# Mutating a minibinder against the ATP synthase epsilon chain

The starting design was a helical, 69-residue minibinder that lay with its first two helices across the strands and loops of the bacterial ATP synthase epsilon chain. All structures here came from modelling, and their effects on binding were computed, not measured.

Target sequence: MKLQILTPKKVVLEEEIESITAPAKDGEITVLAHHTPLFTLLKEGIVKIKHDAKETFLSIGSGYLETDGKKVYLLVSSAYHQDEIDESELTKAHEEAKKKVKEAPTDKERHEAMATLRKSLIDIKLLQKVKKTKRSI

Starting binder: DLLEIAREFARLFRENMPDDEPLVDAKESVLESIGVVARAEDNGDSPEDIEALRAELRRDVAEFRRLLR

A model of the two together, with the target as the first chain:
Amino acid sequence: MKLQILTPKKVVLEEEIESITAPAKDGEITVLAHHTPLFTLLKEGIVKIKHDAKETFLSIGSGYLETDGKKVYLLVSSAYHQDEIDESELTKAHEEAKKKVKEAPTDKERHEAMATLRKSLIDIKLLQKVKKTKRSI
Amino acid sequence: DLLEIAREFARLFRENMPDDEPLVDAKESVLESIGVVARAEDNGDSPEDIEALRAELRRDVAEFRRLLR
């Protein structure tokens, strides 16, 4: 089953997969090959991909999933692959987002800062998943 | 109809993968507004609040379509 994960800026991932588990609006769903046609909205959260008996994790922003059983599209506001993890950068980005929310001078800037903060928390959650998979010793 | 709007947007999104910053910004706005409406519907917000959010979504979709032309 072919997966594409797209953001407004780029195609983040394009590969053959066995399954994808995503945070749909009605709860977590798992899509396998030959799934009945589905279009559903996604909440921000963690996506799990299985390929070649390997699990890969990404953090995503809000968006949607579309499948016809042969192809799966995730169209999301943002995506951050587990291999792009940089703990120092994530920690800095999270603290900056917290500061921007507290100091936002307008409702528009506060809204934008809150969206950034929500995404940074998802990215940190992804980091924690990667750490649990990798031994710290 | 939220689902119909989202499906048509998804098609246009896939067909127009851009280098253009205004189009990128418009795509981000539509995605965020879809999420906001979906959460408001799931929470059982009042019909008036949901309609206000849908109006904002329609405006964001209109701006996206304008930039495609």

On the binder's first helix, Leu3, Ala6 and Arg7 gathered around target Phe39, while Phe9 and Ala10 met target Tyr64 and Phe13 reached target Pro8 and Leu75. On the second helix, Leu31 sat against target Pro8 and Tyr64, and Ile34 and Ala38 covered target Leu41. Binder Arg14, Arg39 and Asp42 formed salt bridges with target Glu66, Glu44 and Lys25, respectively.

Each variant was made from, and compared with, the best design so far. Only improvements were carried forward.

## A10N

Binder Ala10 rested on target Tyr64 and made a backbone hydrogen bond to it. With asparagine here, predicted binding was essentially unchanged. Asn10 touched target Phe39 and Tyr64 and hydrogen-bonded to Glu66 instead, perhaps an even trade.

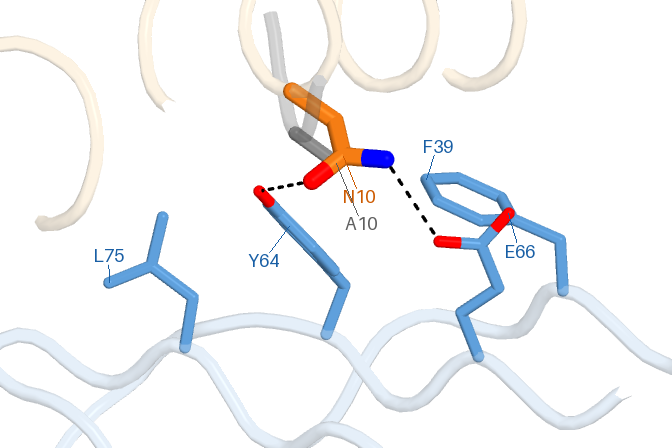
A10N beside target Phe39, Tyr64 and Glu66, with the old side chain gray, the new one orange and target residues blue. Dashes in these pictures mark polar contacts in a single prediction; the description keeps to bonds found in a majority of the models.

## L2E, M17W, L31A and E32R

Binder Leu2 touched target Leu41, and the loop residue Met17 met target Leu6 and Lys10. Binder Leu31 nestled among target Pro8, Tyr64, Val76 and Ser77, while Glu32 grazed target Ala115.

The combination was predicted to be tolerated. Glu2 added a salt bridge to target Lys25, but the other new residues found no lasting partners. The binder also sat differently, so this says little about what the original arrangement could spare.

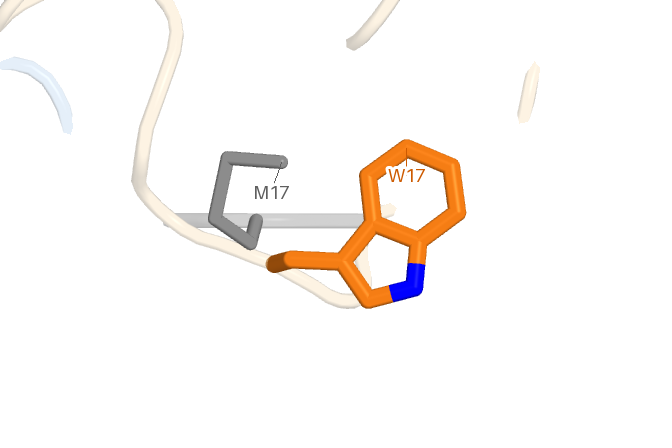
M17W, with the old binder superimposed on the new pose and no target residue near enough to draw.

## R14K and L31A

Binder Arg14, which paired with target Glu66 and leaned on Tyr73, became lysine, while Leu31 was shortened beside target Pro8 and Tyr64. Predicted affinity fell. The variant could not be placed reliably on the target. Losing leucine's nonpolar bulk and arginine's reach may both have contributed.

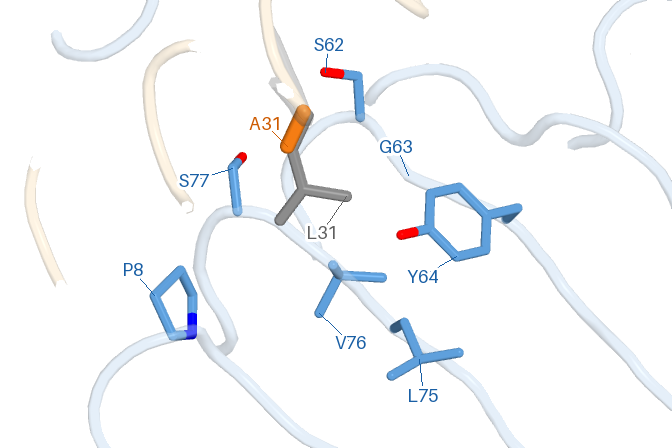
L31A among target Pro8, Tyr64, Val76 and Ser77.

## R7Y

Arg7, on the binder's first helix, lay against target Phe39. Tyrosine left predicted affinity about where it was. It kept the same contact, suggesting that an aromatic ring offered little beyond arginine's hydrocarbon stem.

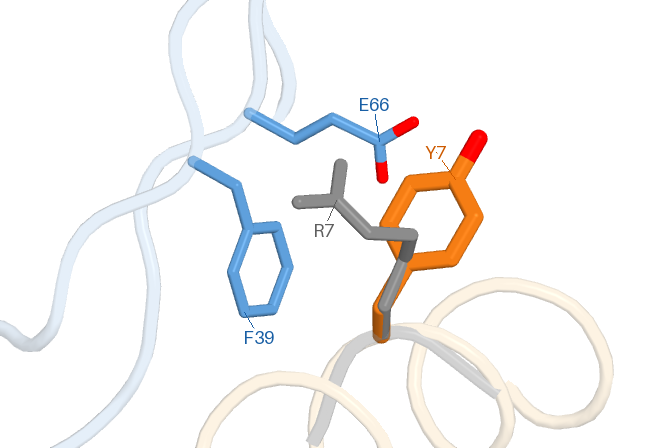
R7Y near target Phe39 and Glu66.

## F13I and L31A

Binder Phe13 touched target Leu6, Thr7, Pro8 and Leu75, and binder Leu31 approached the same proline from the second helix. With both made smaller, the design was predicted to bind more weakly. No dependable binding arrangement emerged, possibly because too little hydrophobic bulk remained over this patch.

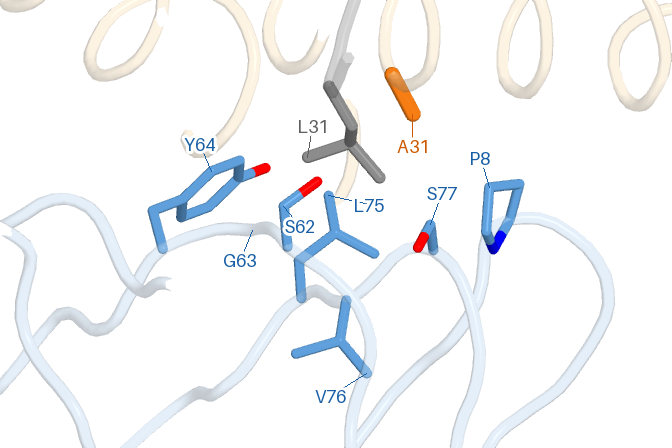
L31A and the target surface around Pro8, Tyr64 and Leu75.

## F9R and R39H

Binder Phe9 contacted target Tyr64, while binder Arg39 paired with target Glu44 near the similarly charged Arg118. These mutations were predicted to be damaging, and the binder's position became uncertain. Putting a charge into a nonpolar contact could explain this, as could giving up the salt bridge.

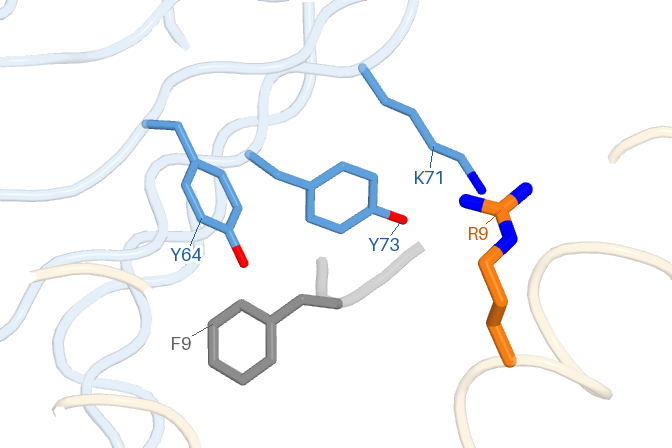
F9R overlaid on the earlier pose, near target Tyr64, Lys71 and Tyr73.

## A6M and F13W

Two first-helix residues grew: Ala6, beside target Phe39, and Phe13, beside target Pro8 and Leu75. Predicted binding stayed about the same. Met6 extended to target Leu41 and Tyr64, and Trp13 kept phenylalanine's partners, but binder Leu31 lost touch with target Tyr64. There seemed to be room for larger side chains, without a net benefit.

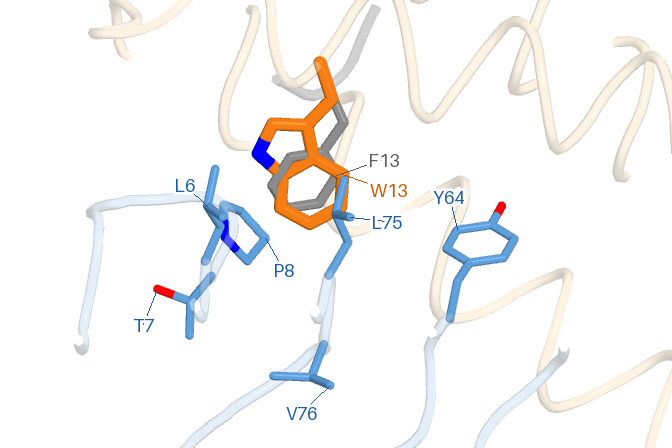
F13W against target Leu6, Thr7, Pro8 and Leu75.

## L31Y

Binder Leu31, surrounded by target Pro8, Tyr64, Val76 and Ser77, was changed to tyrosine on its own. Predicted binding was reduced. Modelling gave no trustworthy placement, but a long, rigid ring with a polar tip may fit poorly where leucine sat.

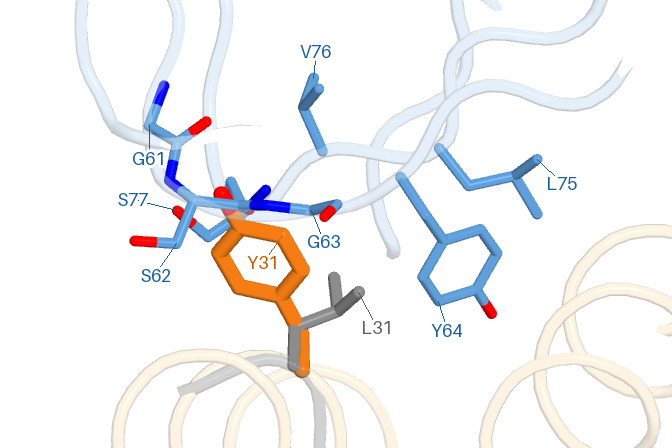
L31Y superimposed on the earlier pose, beside target Ser62, Tyr64, Val76 and Ser77.

## F9Y and I34V

Binder Phe9 and Ile34 both touched target Tyr64, with Ile34 also meeting target Leu41. The pair was predicted to be tolerated. Those contacts survived, and binder Ala6 now reached target Tyr64 too. Keeping one side chain aromatic and the other branched and nonpolar probably preserved the fit.

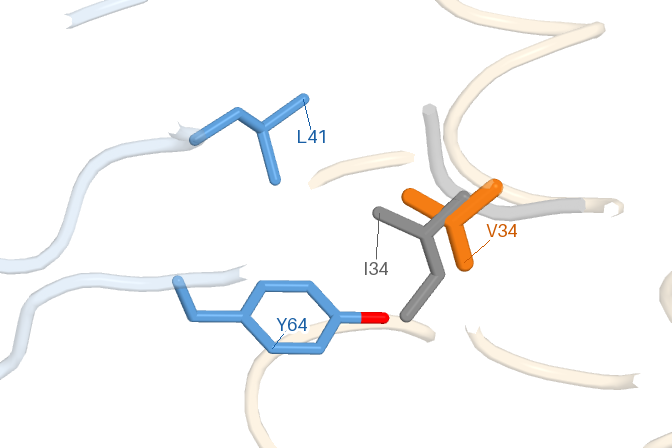
I34V next to target Leu41 and Tyr64.

## E32Q

Glu32, on the binder's second helix, only brushed target Ala115. Removing its charge made no appreciable difference to predicted affinity. Gln32 settled against target Glu112, while binder Ile34 lost contact with target Tyr64, so small effects may have cancelled.

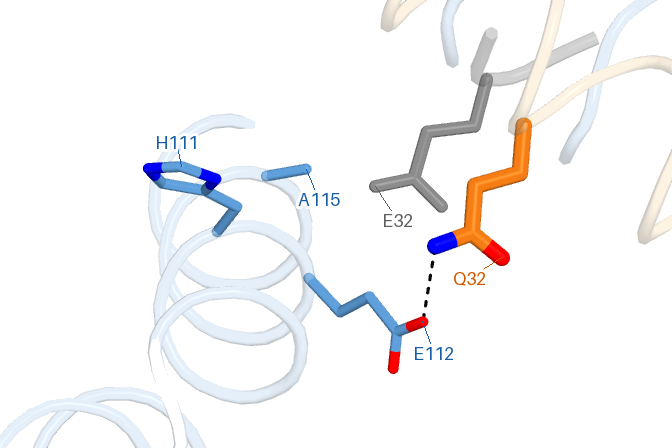
E32Q facing target His111, Glu112 and Ala115.

## A38M

Ala38, farther along the binder's second helix, touched only target Leu41. With methionine, the design was predicted to bind more tightly, and it became the best design so far.

Met38 spread across target Lys25, Leu41, Leu42 and Lys43. Its flexible chain probably filled space that alanine left empty, helped by the nonpolar stems of the lysines. Elsewhere, binder Phe9 and Leu31 gained target Leu75 and binder Glu28 paired with target Lys9, although binder Phe13 and Met17 lost some contacts.

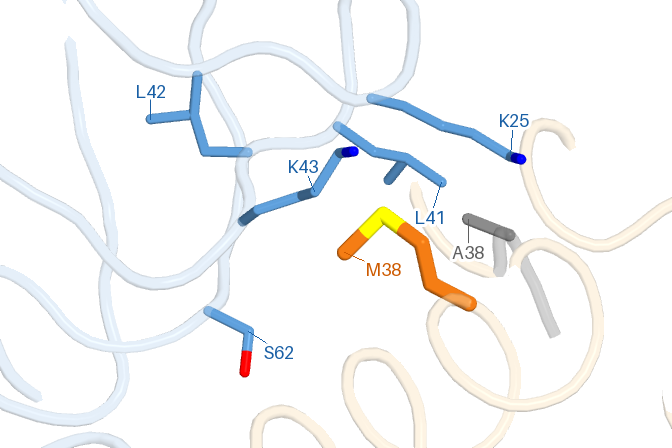
A38M amid target Lys25, Leu41, Leu42 and Lys43.

## F9N, A10G, F13R and I34L

In the Met38 design, binder Phe9, Ala10 and Phe13 together covered target Pro8, Phe39, Tyr64 and Leu75, while binder Ile34 skimmed target Leu41. Predicted affinity fell sharply when all four were replaced, and no convincing complex was found. Exchanging aromatic rings for polar groups likely stripped away hydrophobic packing, and glycine may have loosened the helix.

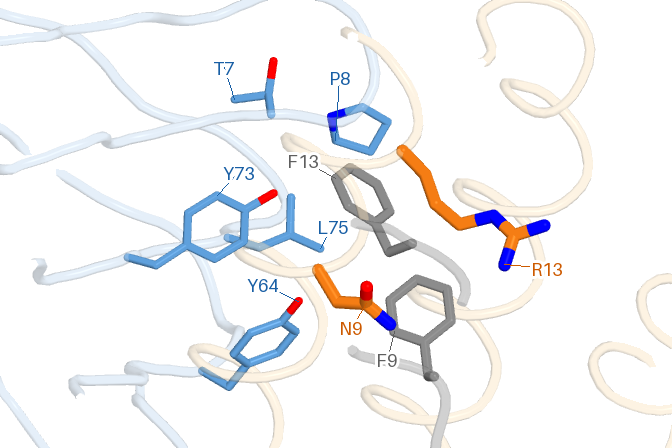
F13R and F9N laid over the earlier pose, near target Pro8, Tyr64 and Leu75.

## R14V, E32R, M38F and D42Q

Binder Arg14 formed a salt bridge with target Glu66, as binder Asp42 did with target Lys25 and Lys43. Binder Met38 lay against those lysines, and Glu32 was near target Glu112.

Together, the mutations were predicted to be damaging. Val14 touched target Leu75, Arg32 met target Glu112, and Gln42 hydrogen-bonded to the backbone of target Lys25. Phe38 lacked methionine's contact with target Leu42. The new contacts may not have repaid the lost salt bridges, which included binder Glu28's link to target Lys9.

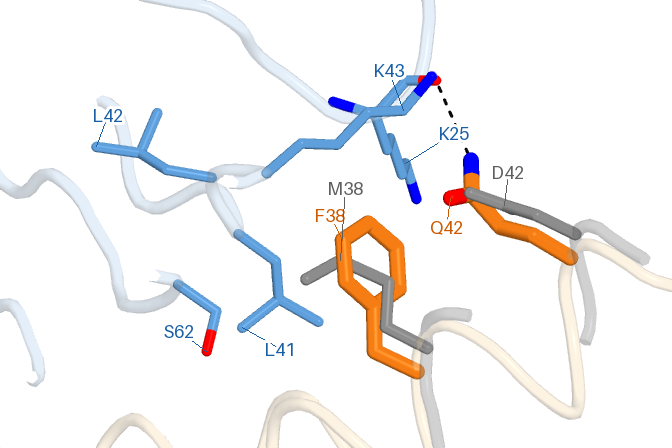
M38F and D42Q beside target Lys25, Leu41, Leu42 and Lys43.

## R7M

Binder Arg7 still rested on target Phe39. Methionine was predicted to be tolerated. It held that contact, though binder Phe13 slipped from target Pro8 and binder Arg14 from target Tyr73. As with tyrosine, nonpolar surface seemed sufficient here, without a charge.

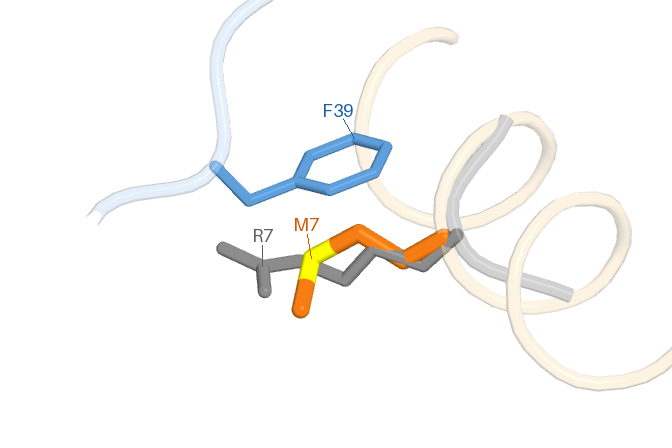
R7M alongside target Phe39.

## F13Y, E32D, D42L and E48Q

Binder Phe13 touched target Pro8 and Leu75, Glu32 lay near target Glu112, and Asp42 paired with target Lys25 and Lys43. Glu48, on the binder's third helix, had no consistent partner. This set was predicted to be advantageous, and all four mutations were carried forward.

Tyr13 kept target Leu75, Leu42 lay against target Lys25, Asp32 still faced a like charge, and Gln48 remained unengaged. Binder Lys27 gained a hydrogen bond to the backbone of target Pro8, while binder Arg14 and Met38 lost some packing. These contacts do not clearly explain the gain or single out a mutation.

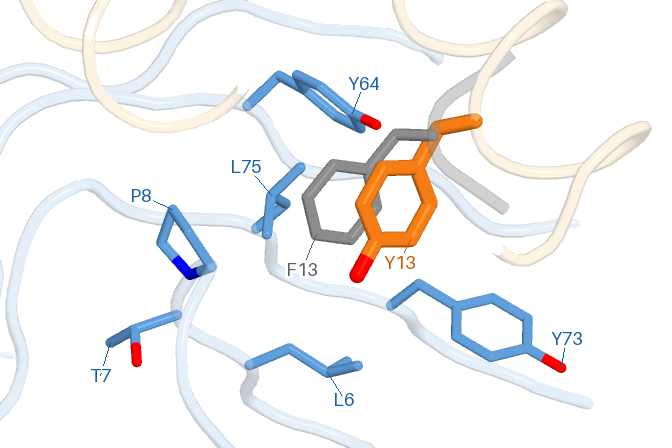
F13Y near target Pro8, Tyr64 and Leu75.

## L2H, A10F, V24N and K27N

Binder Leu2 touched target Leu41, and Ala10 met target Phe39 and Tyr64. On the second helix, Val24 lay against target Pro8 and Lys9, while Lys27 hydrogen-bonded to that proline's backbone.

The variant was predicted to bind more weakly. Phe10 reached target Phe39, Glu66, Tyr73 and Leu75, and both asparagines touched target Pro8, with Asn24 taking over the hydrogen bond. However, His2 hardly reached target Leu41, and binder Leu42 lost target Lys25. Polar replacements at nonpolar contacts, or the bulk of Phe10, may have spoiled the fit.

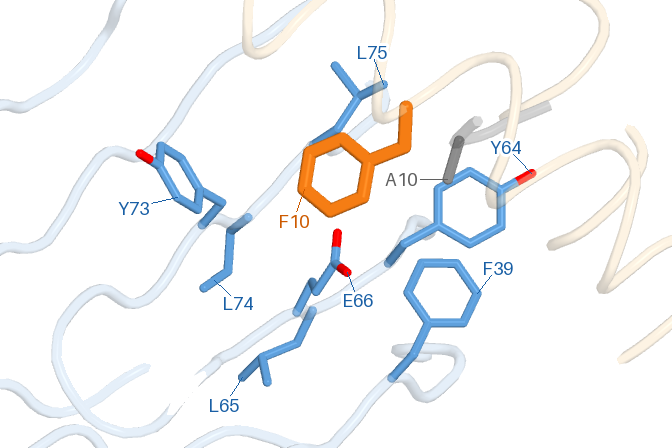
A10F among target Phe39, Tyr64, Glu66, Tyr73 and Leu75.

## V24A and K27A

Binder Val24 and Lys27, both against the target loop carrying Pro8 and Lys9, were trimmed to alanine. Predicted affinity rose, making this the best design so far.

The alanines kept the loop contacts, apart from lysine's hydrogen bond. Binder Asp25 gained a salt bridge to target Lys9, and binder Leu31 gained contact with target Tyr64 and a backbone hydrogen bond to Ser62. Smaller side chains may have let the helix settle more favorably, even though binder Phe9 and Glu28 gave up some packing.

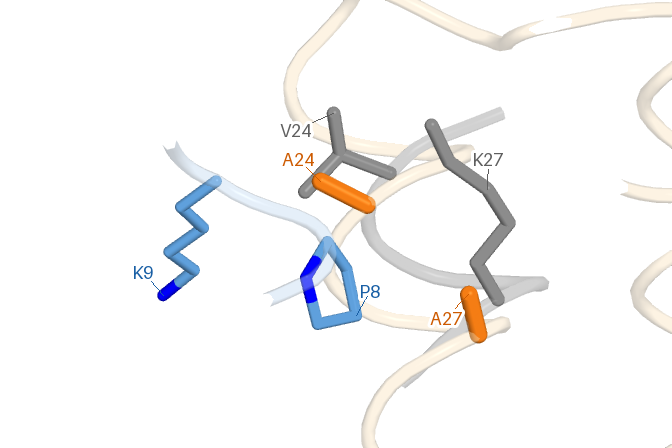
V24A and K27A opposite target Pro8 and Lys9.

## L3R, E28I, E56A and D60N

Binder Leu3 covered target Phe39 and Leu41, and Glu28 grazed target Pro8, Lys9 and Ser77. On the third helix, Glu56 touched target Lys108, while Asp60 paired with that lysine close to target Glu112.

Predicted binding was effectively unchanged, so the mutations were not kept. Arg3 hydrogen-bonded to the backbone of target Phe39, Ile28 lay against target Pro8 and Lys9, and binder Glu21 paired with target Lys9. Ala56 and Asn60 let go of the target, perhaps offsetting those gains.

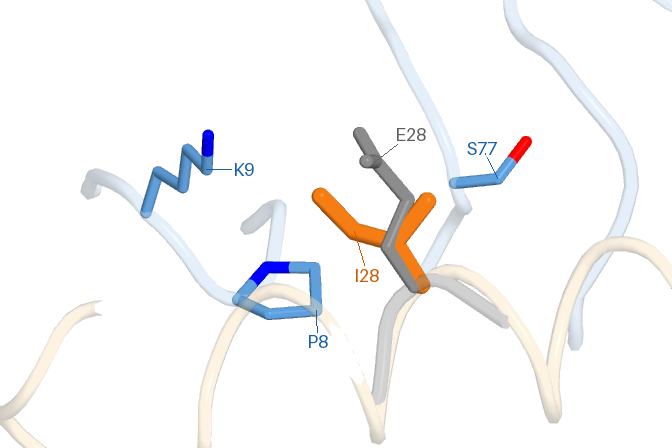
E28I beside target Pro8, Lys9 and Ser77.

## A24M and D32M

Binder Ala24 touched target Pro8 and Lys9, and binder Asp32 now hydrogen-bonded to target Ser77. Methionine at both positions improved predicted binding, and both were kept.

Met24 held the same loop contacts, while Met32 lay against target Glu112. More nonpolar surface on the loop may have helped, as may removing an acid near the target's glutamate. Charge alone seems an incomplete explanation, since E32Q had made little difference earlier.

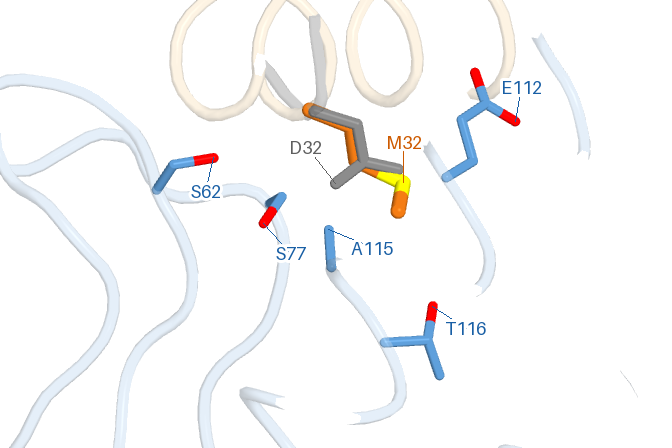
D32M near target Ser77, Glu112, Ala115 and Thr116.

## The final design

The last variant was the best overall and was predicted to bind far more tightly than the starting design. Its net mutations were F13Y, V24M, K27A, E32M, A38M, D42L and E48Q.

Final binder: DLLEIAREFARLYRENMPDDEPLMDAAESVLMSIGVVMRAELNGDSPQDIEALRAELRRDVAEFRRLLR

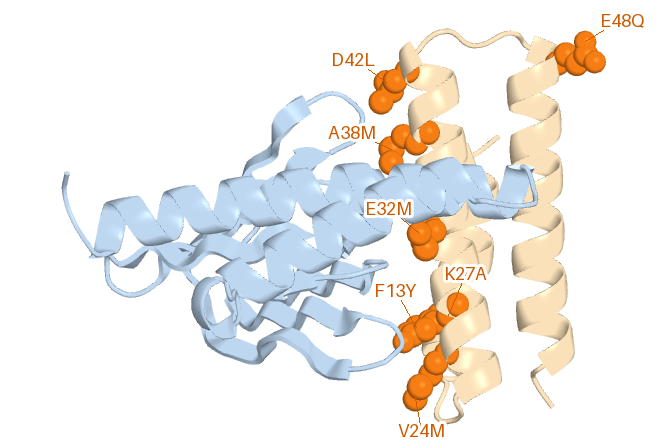
The final complex, with the target pale blue, the binder pale orange and side chains that differ from the start as orange spheres.

## What this target wants from a binder

The predictions favor a hydrophobic face over target Pro8, Phe39, Leu41, Tyr64 and Leu75, built around aromatic residues at binder positions 9 and 13 and leucine at 31. Aromatic swaps at 9 and 13 were accommodated, whereas every combination that removed either ring lowered predicted affinity. Tyrosine at 31 was disfavored, and alanine there was tolerated only in a variant that sat differently.

Around that center, the clearest predicted gain came from methionine at binder position 38, reaching toward target Lys25 and Lys43. Nonpolar residues at binder positions 24, 32 and 42 and alanine at 27 were also favored, though only as parts of combinations. Position 7 accepted varied side chains against target Phe39.

At the rim, the final model paired binder Arg14 and Arg39 with target Glu66 and Glu44, and binder acids with target Lys9, Lys25 and Lys108. Some salt bridges appeared dispensable, including those of binder Asp42. Overall, the predictions favor extending nonpolar contact along the second helix while avoiding charged or small polar replacements for the central aromatic rings.